The site to be bound on this DNA packaging protein from Burkholderiales posed a mixed chemical problem. Its largely helical surface placed leucine, alanine and tyrosine side chains among aspartates and glutamates. Covering nonpolar groups is generally favorable, but taking water away from a carboxylate is costly unless a hydrogen bond or an opposite charge compensates.

The target sequence, possibly a single domain of the protein, was: MSILSLDLVKKHIKVDGNDEDTEIQLYLDAAEQYVNDFCDTKDEPFSVFPYPVQAAVLLIVGDLYENREMHVIKELYQNPAAENLLLPYRKF

The starting binder was a nanobody of 118 residues: QVQLVESGGGLVQAGGSLRLSCAASGSTFINNVKGWYRQAPGKERELVAAILWVQGKTYYADSVKGRFTISRDNAKNTVYLQMNSLKPEDTAVYYCAALLLRRRPSYWGQGTQVTVSS

Predicted complex (target, then binder):
């Protein structure tokens, strides 16, 4: 079960219906996994997100949702805003 | 560079089965989403099934639940879609996708045609 509610995420990405709930939940679960991996939480994953980590999760879901219109891959890019929010929470 | 190669598409009668394969080459990615999307003529591409690679959690569109099964073979870096009880409405080009959260963008295959006749 994700820490952030699906309803919170849907408000962030401005989705009103339920038709995409499965896809949005997939992206939410993936984003939460990503922030734990980025922060190297290992056996102590977040149980509650600090607000900057929550913001990073929402940004990542937004990026996944906007890019669900699939295209042949042409170039790589990074999401520096989400990563900058996570940096203070990395465990070394 | 990651390349995704789909195989296993073709023509099948309604009620039949197909198994799609998606082999990833040049990839050692672990923390990603892998899945299948499809696009029928005149429609937008839609999610069919996905797997959250590390945790193994699976996701299915409502239209395919109970009929399709996504699975993986980590040793071959391959994801599969078993499609049973096929319907004409399943006719589409099926695309394999890998969403690399660290490096955005996503990787997509060239697609494989699945045609289900009445």

All structures and binding effects described here were computed, and would need confirming by experiment. Residues are numbered sequentially along each chain, without an antibody numbering scheme. Each mutant was compared with the working design, the best so far, and its substitutions were carried forward only where stated.

## Mutant 1: Asn31Phe + Leu52Asn + Tyr59Phe

In the starting binder, Asn31 hydrogen-bonded to target Asp37, and Leu52 lay against target Asp29, Ala30 and Gln33. Binder Tyr59 covered target Leu26 and hydrogen-bonded to Asp29. Predicted binding after the three substitutions was far weaker. No reliable pose emerged, so lost hydrogen bonds and lost nonpolar surface were only possible explanations.

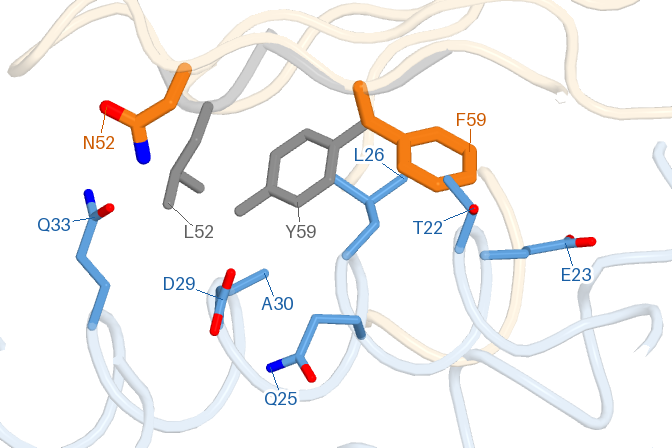
Leu52Asn and Tyr59Phe are overlaid on the earlier pose near target Leu26, Asp29 and Gln33, with old side chains gray, new ones orange and target residues blue. Dashes in these pictures mark polar contacts in a single prediction; the description keeps to bonds found in a majority of the models.

## Mutant 2: Ser106Ile

Ser106, in the binder's CDR3 loop, had no consistent partner. The binder with Ser106Ile was expected to bind more avidly than the starting design. Isoleucine rested against target Arg68, probably using the hydrocarbon stretch of that side chain, while binder Leu100 took over contacts with target Ala30 and Tyr34 from Leu101. This became the working design.

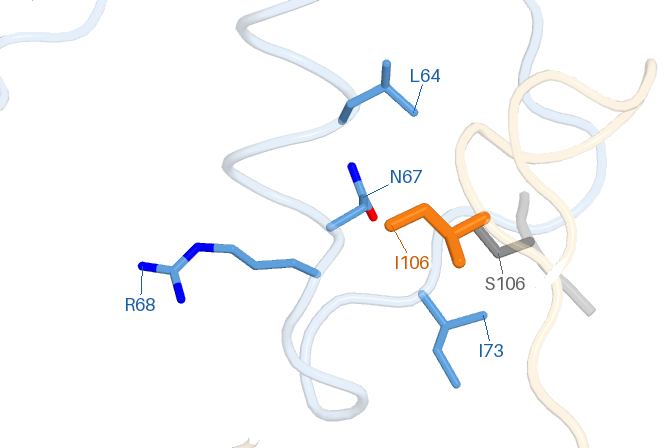
Ser106Ile is shown with target Leu64, Asn67, Arg68 and Ile73.

## Mutant 3: Leu52Phe

This substitution enlarged a CDR2 leucine that touched target Asp29 and Ala30. What followed for predicted binding was essentially no net effect. Phenylalanine also reached target Leu26 and Gln33, but binder Arg45 left target Met70. The position apparently tolerated a ring without profiting from it, and leucine stayed.

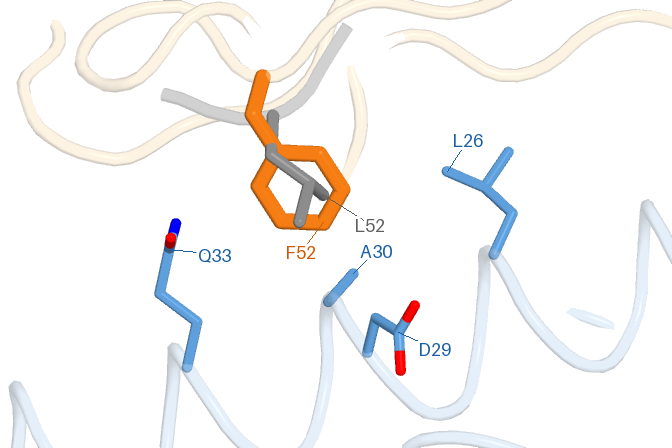
Leu52Phe is shown with target Leu26, Asp29, Ala30 and Gln33.

## Mutant 4: Val54Ala + Arg102Met + Pro105Ser

Val54 in CDR2 touched target Gln33. In CDR3, Arg102 grazed target Tyr77 and Gln78, while Pro105 sat against target Asp63, Leu64, Asn67 and Tyr77. Were the binder to take on all three substitutions, the predicted result would be improved binding.

Ala54 kept its partner, Met102 brushed target Tyr34 and Gln78, and Ser105 only skimmed target Leu64. The pose shifted, bringing binder Asn31 to target Tyr34 and Asp37, and binder Val33 to target Leu26. Removing proline may have let the loop resettle, but no substitution was tested alone. All three entered the working design.

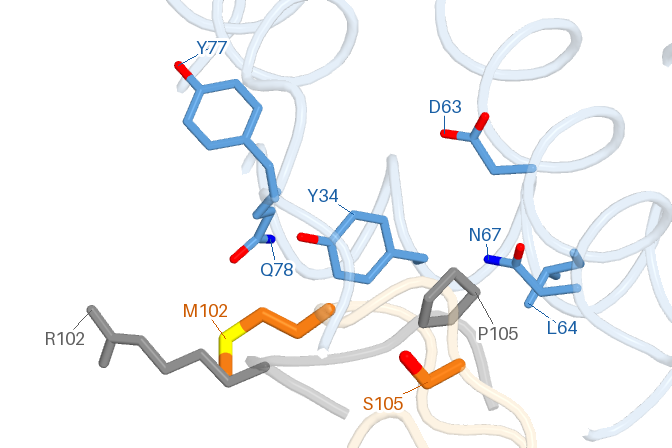
Pro105Ser and Arg102Met are shown with target Tyr34, Leu64, Tyr77 and Gln78.

## Mutant 5: Leu101Lys + Arg104Thr + Tyr107Phe

In CDR3, Leu101 occupied a patch formed by target Ala30, Tyr34 and Leu64. Binder Arg104 made salt bridges to target Asp63 and Glu83, and Tyr107 had no regular partner. Computed binding after these substitutions was much weaker. Lys101 moved to target Asp37, Thr104 hydrogen-bonded to target Asp63, and Phe107 met target Lys74. These contacts probably could not repay the loss of leucine packing and charge pairing.

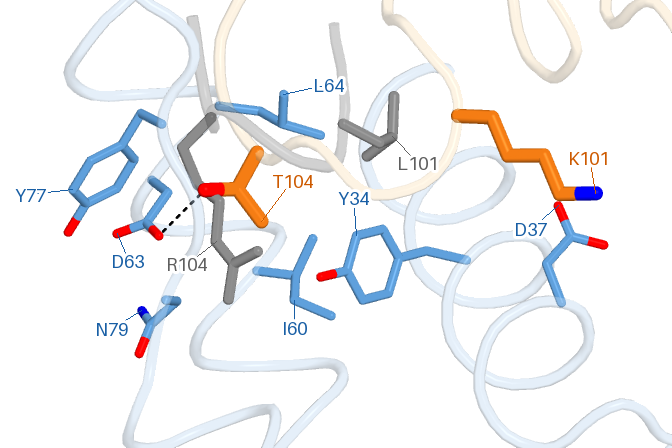
Arg104Thr and Leu101Lys are shown with target Tyr34, Asp37, Asp63 and Leu64.

## Mutant 6: Ile106Ala

Binder Ile106 leaned on target Arg68. With alanine there, the binder was expected to bind far less avidly than the working design. Ala106 lost that contact and merely grazed target Asn67, Ile73 and Lys74. Together with the earlier serine, this suggested that the position needed nonpolar reach.

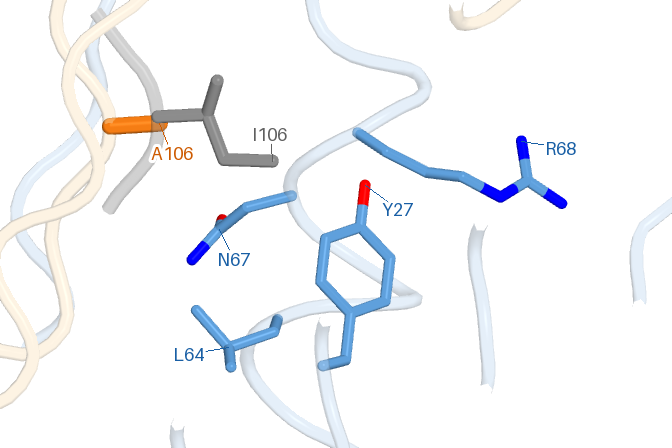
Ile106Ala is shown with target Tyr27, Leu64, Asn67 and Arg68.

## Mutant 7: Ala50Met

This substitution lengthened a CDR2 side chain that rested on target Leu26. What followed for modelled binding was severe impairment. Methionine still touched Leu26, but binder Val33 and Leu47 no longer did, suggesting that it crowded its neighbors off their shared partner.

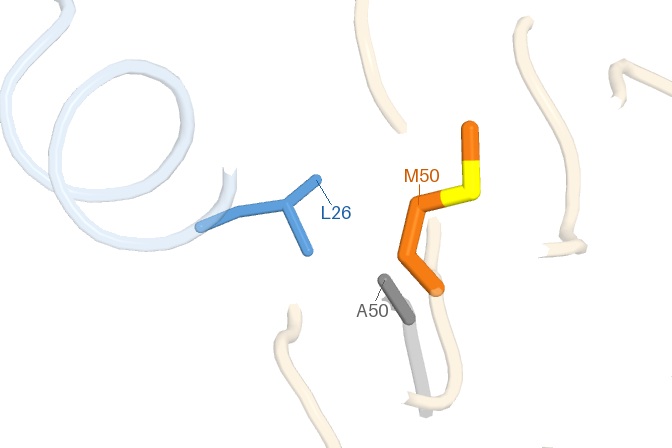
Ala50Met is shown beside target Leu26.

## Mutant 8: Tyr59His

Tyr59 in CDR2 lay across target Leu26 and Asp29, hydrogen-bonding to the latter. Were the binder to take on histidine, the predicted result would be a loss of binding. His59 kept those contacts and added target Gln25, so its own contacts did not explain the result. Losses elsewhere, including the salt bridge from binder Arg104 to target Glu83, may have contributed.

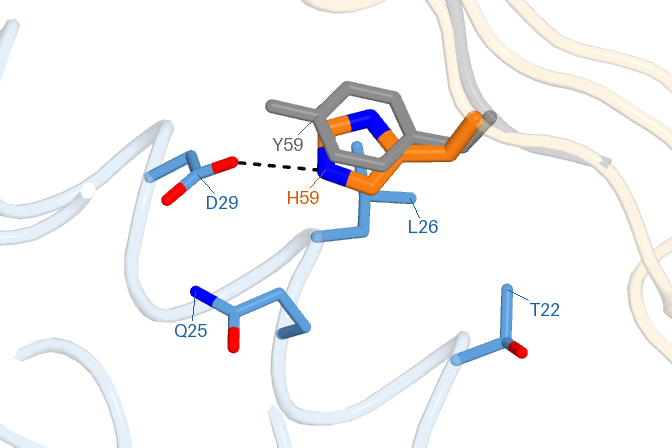
Tyr59His is shown with target Gln25, Leu26 and Asp29.

## Mutant 9: Val33Ile

Val33 in CDR1 touched target Leu26. Predicted binding after Val33Ile was far weaker. Isoleucine additionally reached target Tyr27 and Ala30, but binder Tyr37, Leu47 and Trp53 lost contacts with target Glu23, Thr22 and Ala30, respectively. A single extra carbon may have wedged apart closely fitted surfaces.

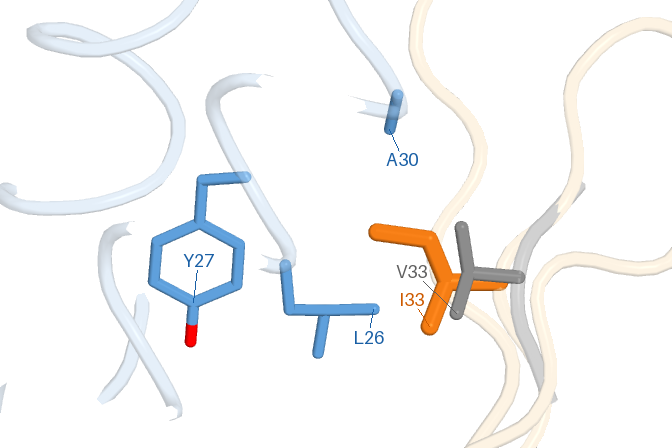
Val33Ile is shown with target Leu26, Tyr27 and Ala30.

## Mutant 10: Leu99Phe

Leu99 in CDR3 sat against target Tyr27. The binder with Leu99Phe was expected to bind less avidly than the working design. The ring found no new partner, while binder Trp53 lost its packing against target Ala30 and Gln33. The added bulk perhaps disturbed the fit farther along the helix.

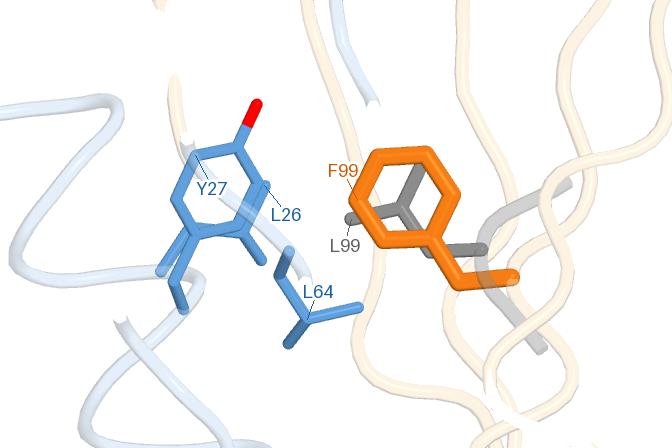
Leu99Phe is shown with target Leu26, Tyr27 and Leu64.

## Mutant 11: Tyr59Leu + Ile106Val + Tyr107Leu

The binder was changed at Tyr59, which hydrogen-bonded to target Asp29, at Ile106, which touched target Arg68, and at the unengaged Tyr107. What followed was a large predicted impairment. Leu59 touched target Gln25 and Leu26 but lacked the hydrogen bond, and neither Val106 nor Leu107 held a lasting contact. Either lost interaction could have mattered.

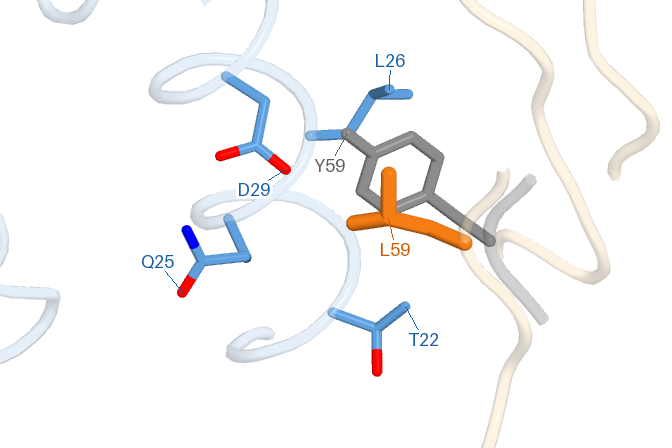
Tyr59Leu is shown with target Gln25, Leu26 and Asp29.

## Mutant 12: Ala50Phe + Tyr59Val + Arg104Asp

Binder Ala50 and Tyr59 shared target Leu26, while Arg104 paired with target Asp63 and Glu83. Were the binder to adopt these substitutions, the computed result would be a large loss of binding. The complex could not be modelled reliably. Crowding at position 50, a missing hydroxyl at 59 and charge repulsion at 104 were all plausible causes.

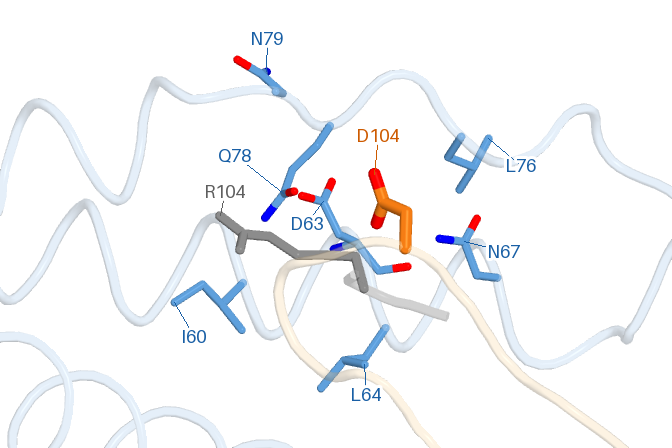
Arg104Asp is overlaid on the earlier pose near target Ile60, Asp63 and Asn67.

## Mutant 13: Arg104Thr

Besides its salt bridges to target Asp63 and Glu83, binder Arg104 made a backbone hydrogen bond to target Asn67. Predicted binding after Arg104Thr alone was weaker. Threonine kept the backbone bond and touched target Ile60, so the missing charge was the likely cost. The drop was smaller than in mutant 5, implying that the other substitutions there had added harm.

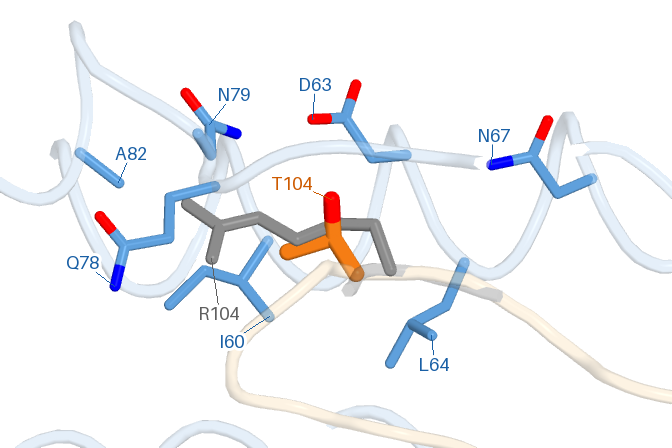
Arg104Thr is shown with target Ile60, Asp63 and Asn67.

## Mutant 14: Lys57Tyr + Leu99Trp + Leu101Glu

Lys57 in CDR2 formed a salt bridge with target Asp29, Leu99 touched target Tyr27, and Leu101 covered target Ala30, Tyr34 and Leu64. This mutant was expected to bind far less avidly than the working design. It gave no dependable pose, though it plausibly suffered from losing a charge pair, adding bulk and putting a carboxylate on a nonpolar patch.

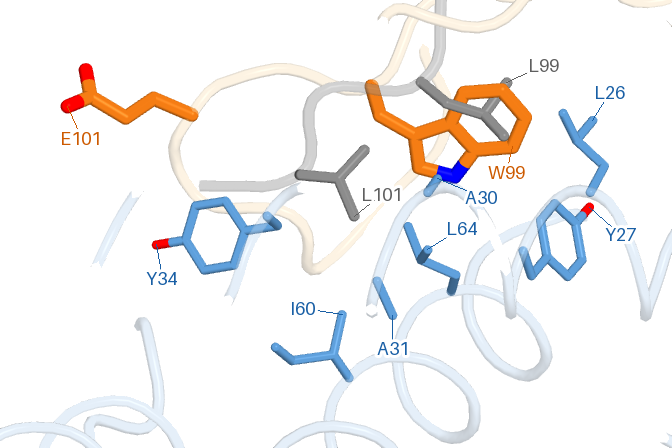
Leu101Glu and Leu99Trp are overlaid on the earlier pose near target Tyr27, Ala30, Tyr34 and Leu64.

## Mutant 15: Leu52Pro + Leu99Ile + Arg103Ser

The binder was changed at Leu52, which touched target Ala30, at Leu99, which touched target Tyr27, and at Arg103, which grazed target Gln78. What followed for computed binding was severe impairment. Ile99 spread over target Leu26, Tyr27 and Leu64, and Ser103 brushed target Leu76. Pro52 disengaged and its neighbors Trp53 and Ala54 lost contacts, hinting at a distorted CDR2.

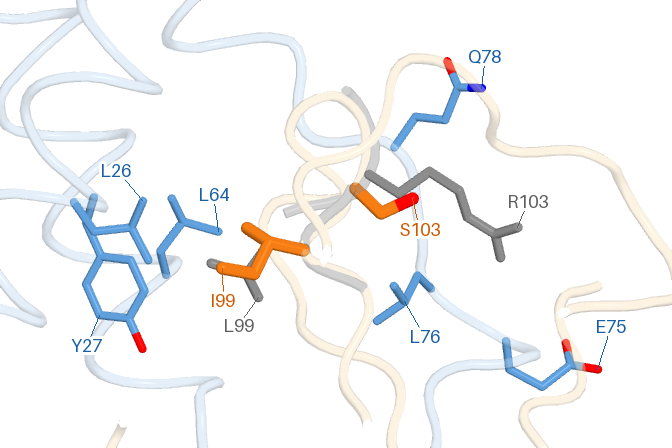
Leu99Ile and Arg103Ser are shown with target Tyr27, Leu64, Leu76 and Gln78.

## Mutant 16: Leu52Pro

Here only binder Leu52, resting on target Ala30, was replaced. Were the binder to take on this proline, the predicted result would be a large loss of binding. No trustworthy pose was found. Proline restricts the backbone and removes its amide hydrogen, which may have deformed CDR2 and could have sufficed to explain mutant 15.

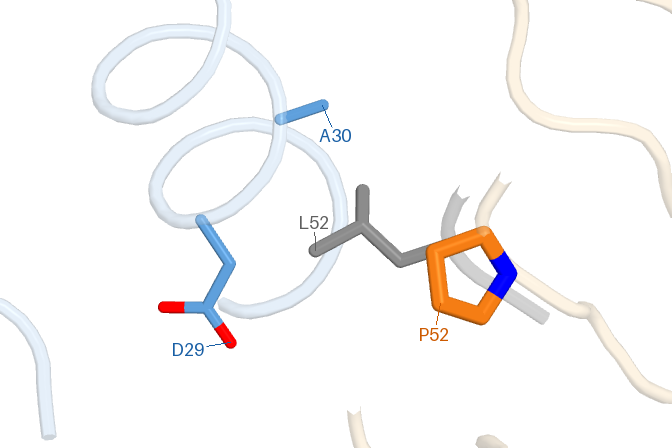
Leu52Pro is shown with target Asp29 and Ala30.

## Mutant 17: Leu101Met + Arg104Lys + Ser105Thr

Binder Leu101 covered target Ala30, Tyr34 and Leu64, Arg104 paired with target Asp63 and Glu83, and Ser105 skimmed target Leu64. Predicted binding after these substitutions was about the same. Met101 covered the same patch, Lys104 kept the Glu83 salt bridge, and Thr105 remained peripheral. Preserving each residue's chemical character seemed sufficient, and the working design stood.

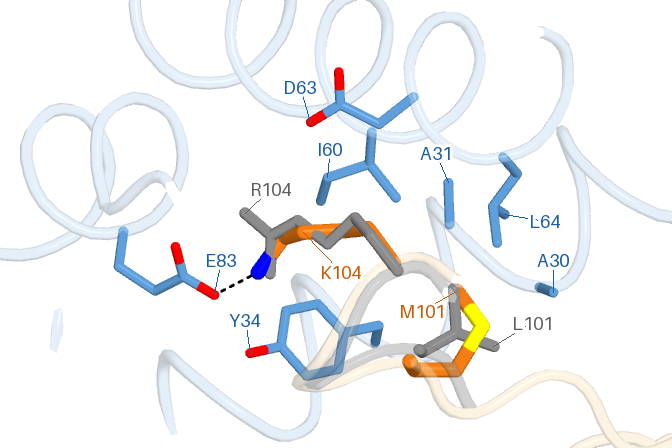
Arg104Lys and Leu101Met are shown with target Tyr34, Asp63, Leu64 and Glu83.

## Mutant 18: Trp53Tyr

Trp53 in CDR2 spanned target Ala30, Gln33 and Tyr34 and hydrogen-bonded to target Asp37. The binder with Trp53Tyr was expected to bind less avidly than the working design. Tyrosine kept the hydrogen bond but packed only against Gln33, suggesting that the broader indole surface mattered.

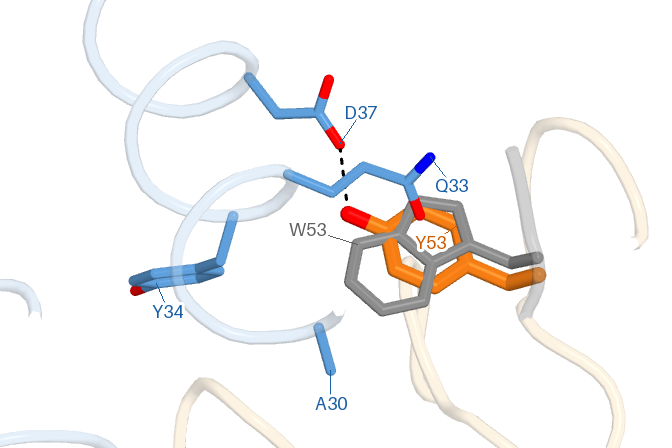
Trp53Tyr is shown with target Ala30, Gln33, Tyr34 and Asp37.

## What the predictions favored

The best design was mutant 4, carrying Val54Ala + Arg102Met + Pro105Ser + Ser106Ile relative to the start: QVQLVESGGGLVQAGGSLRLSCAASGSTFINNVKGWYRQAPGKERELVAAILWAQGKTYYADSVKGRFTISRDNAKNTVYLQMNSLKPEDTAVYYCAALLLMRRSIYWGQGTQVTVSS

Its predicted binding was far better than that of the starting design, although its interface was modelled with only moderate confidence.

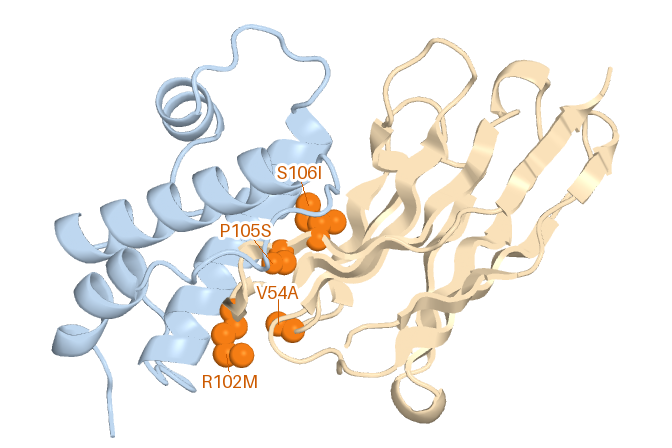
The final complex is shown with the target pale blue, the binder pale orange and side chains that differ from the start as orange spheres.

The predictions favored a close nonpolar fit around target Leu26 and Tyr27, supplied by small residues at binder positions 33 and 50 and leucine at 99. Elsewhere on the binder they favored tryptophan at 53 and isoleucine at 106, and accepted leucine or phenylalanine at 52 and leucine or methionine at 101. Ala54, Met102 and Ser105 were supported only as a group.

The target's acids were best met by complementary partners: a positive side chain at binder 104 near Asp63 and Glu83, binder Lys57 and Tyr59 at Asp29, and binder Asn31 and Trp53 at Asp37, though positions 31 and 57 were never varied alone. Framework Tyr37, Leu47 and Trp108 completed the modelled interface but went untested.

The predictions disfavored extra bulk at binder 33, 50 and 99, proline at 52, smaller side chains at 53, 59 and 106, loss of positive charge at 104, and probably any charge at 101. They favored side chains that fitted their own patch of target while leaving their neighbors' contacts intact.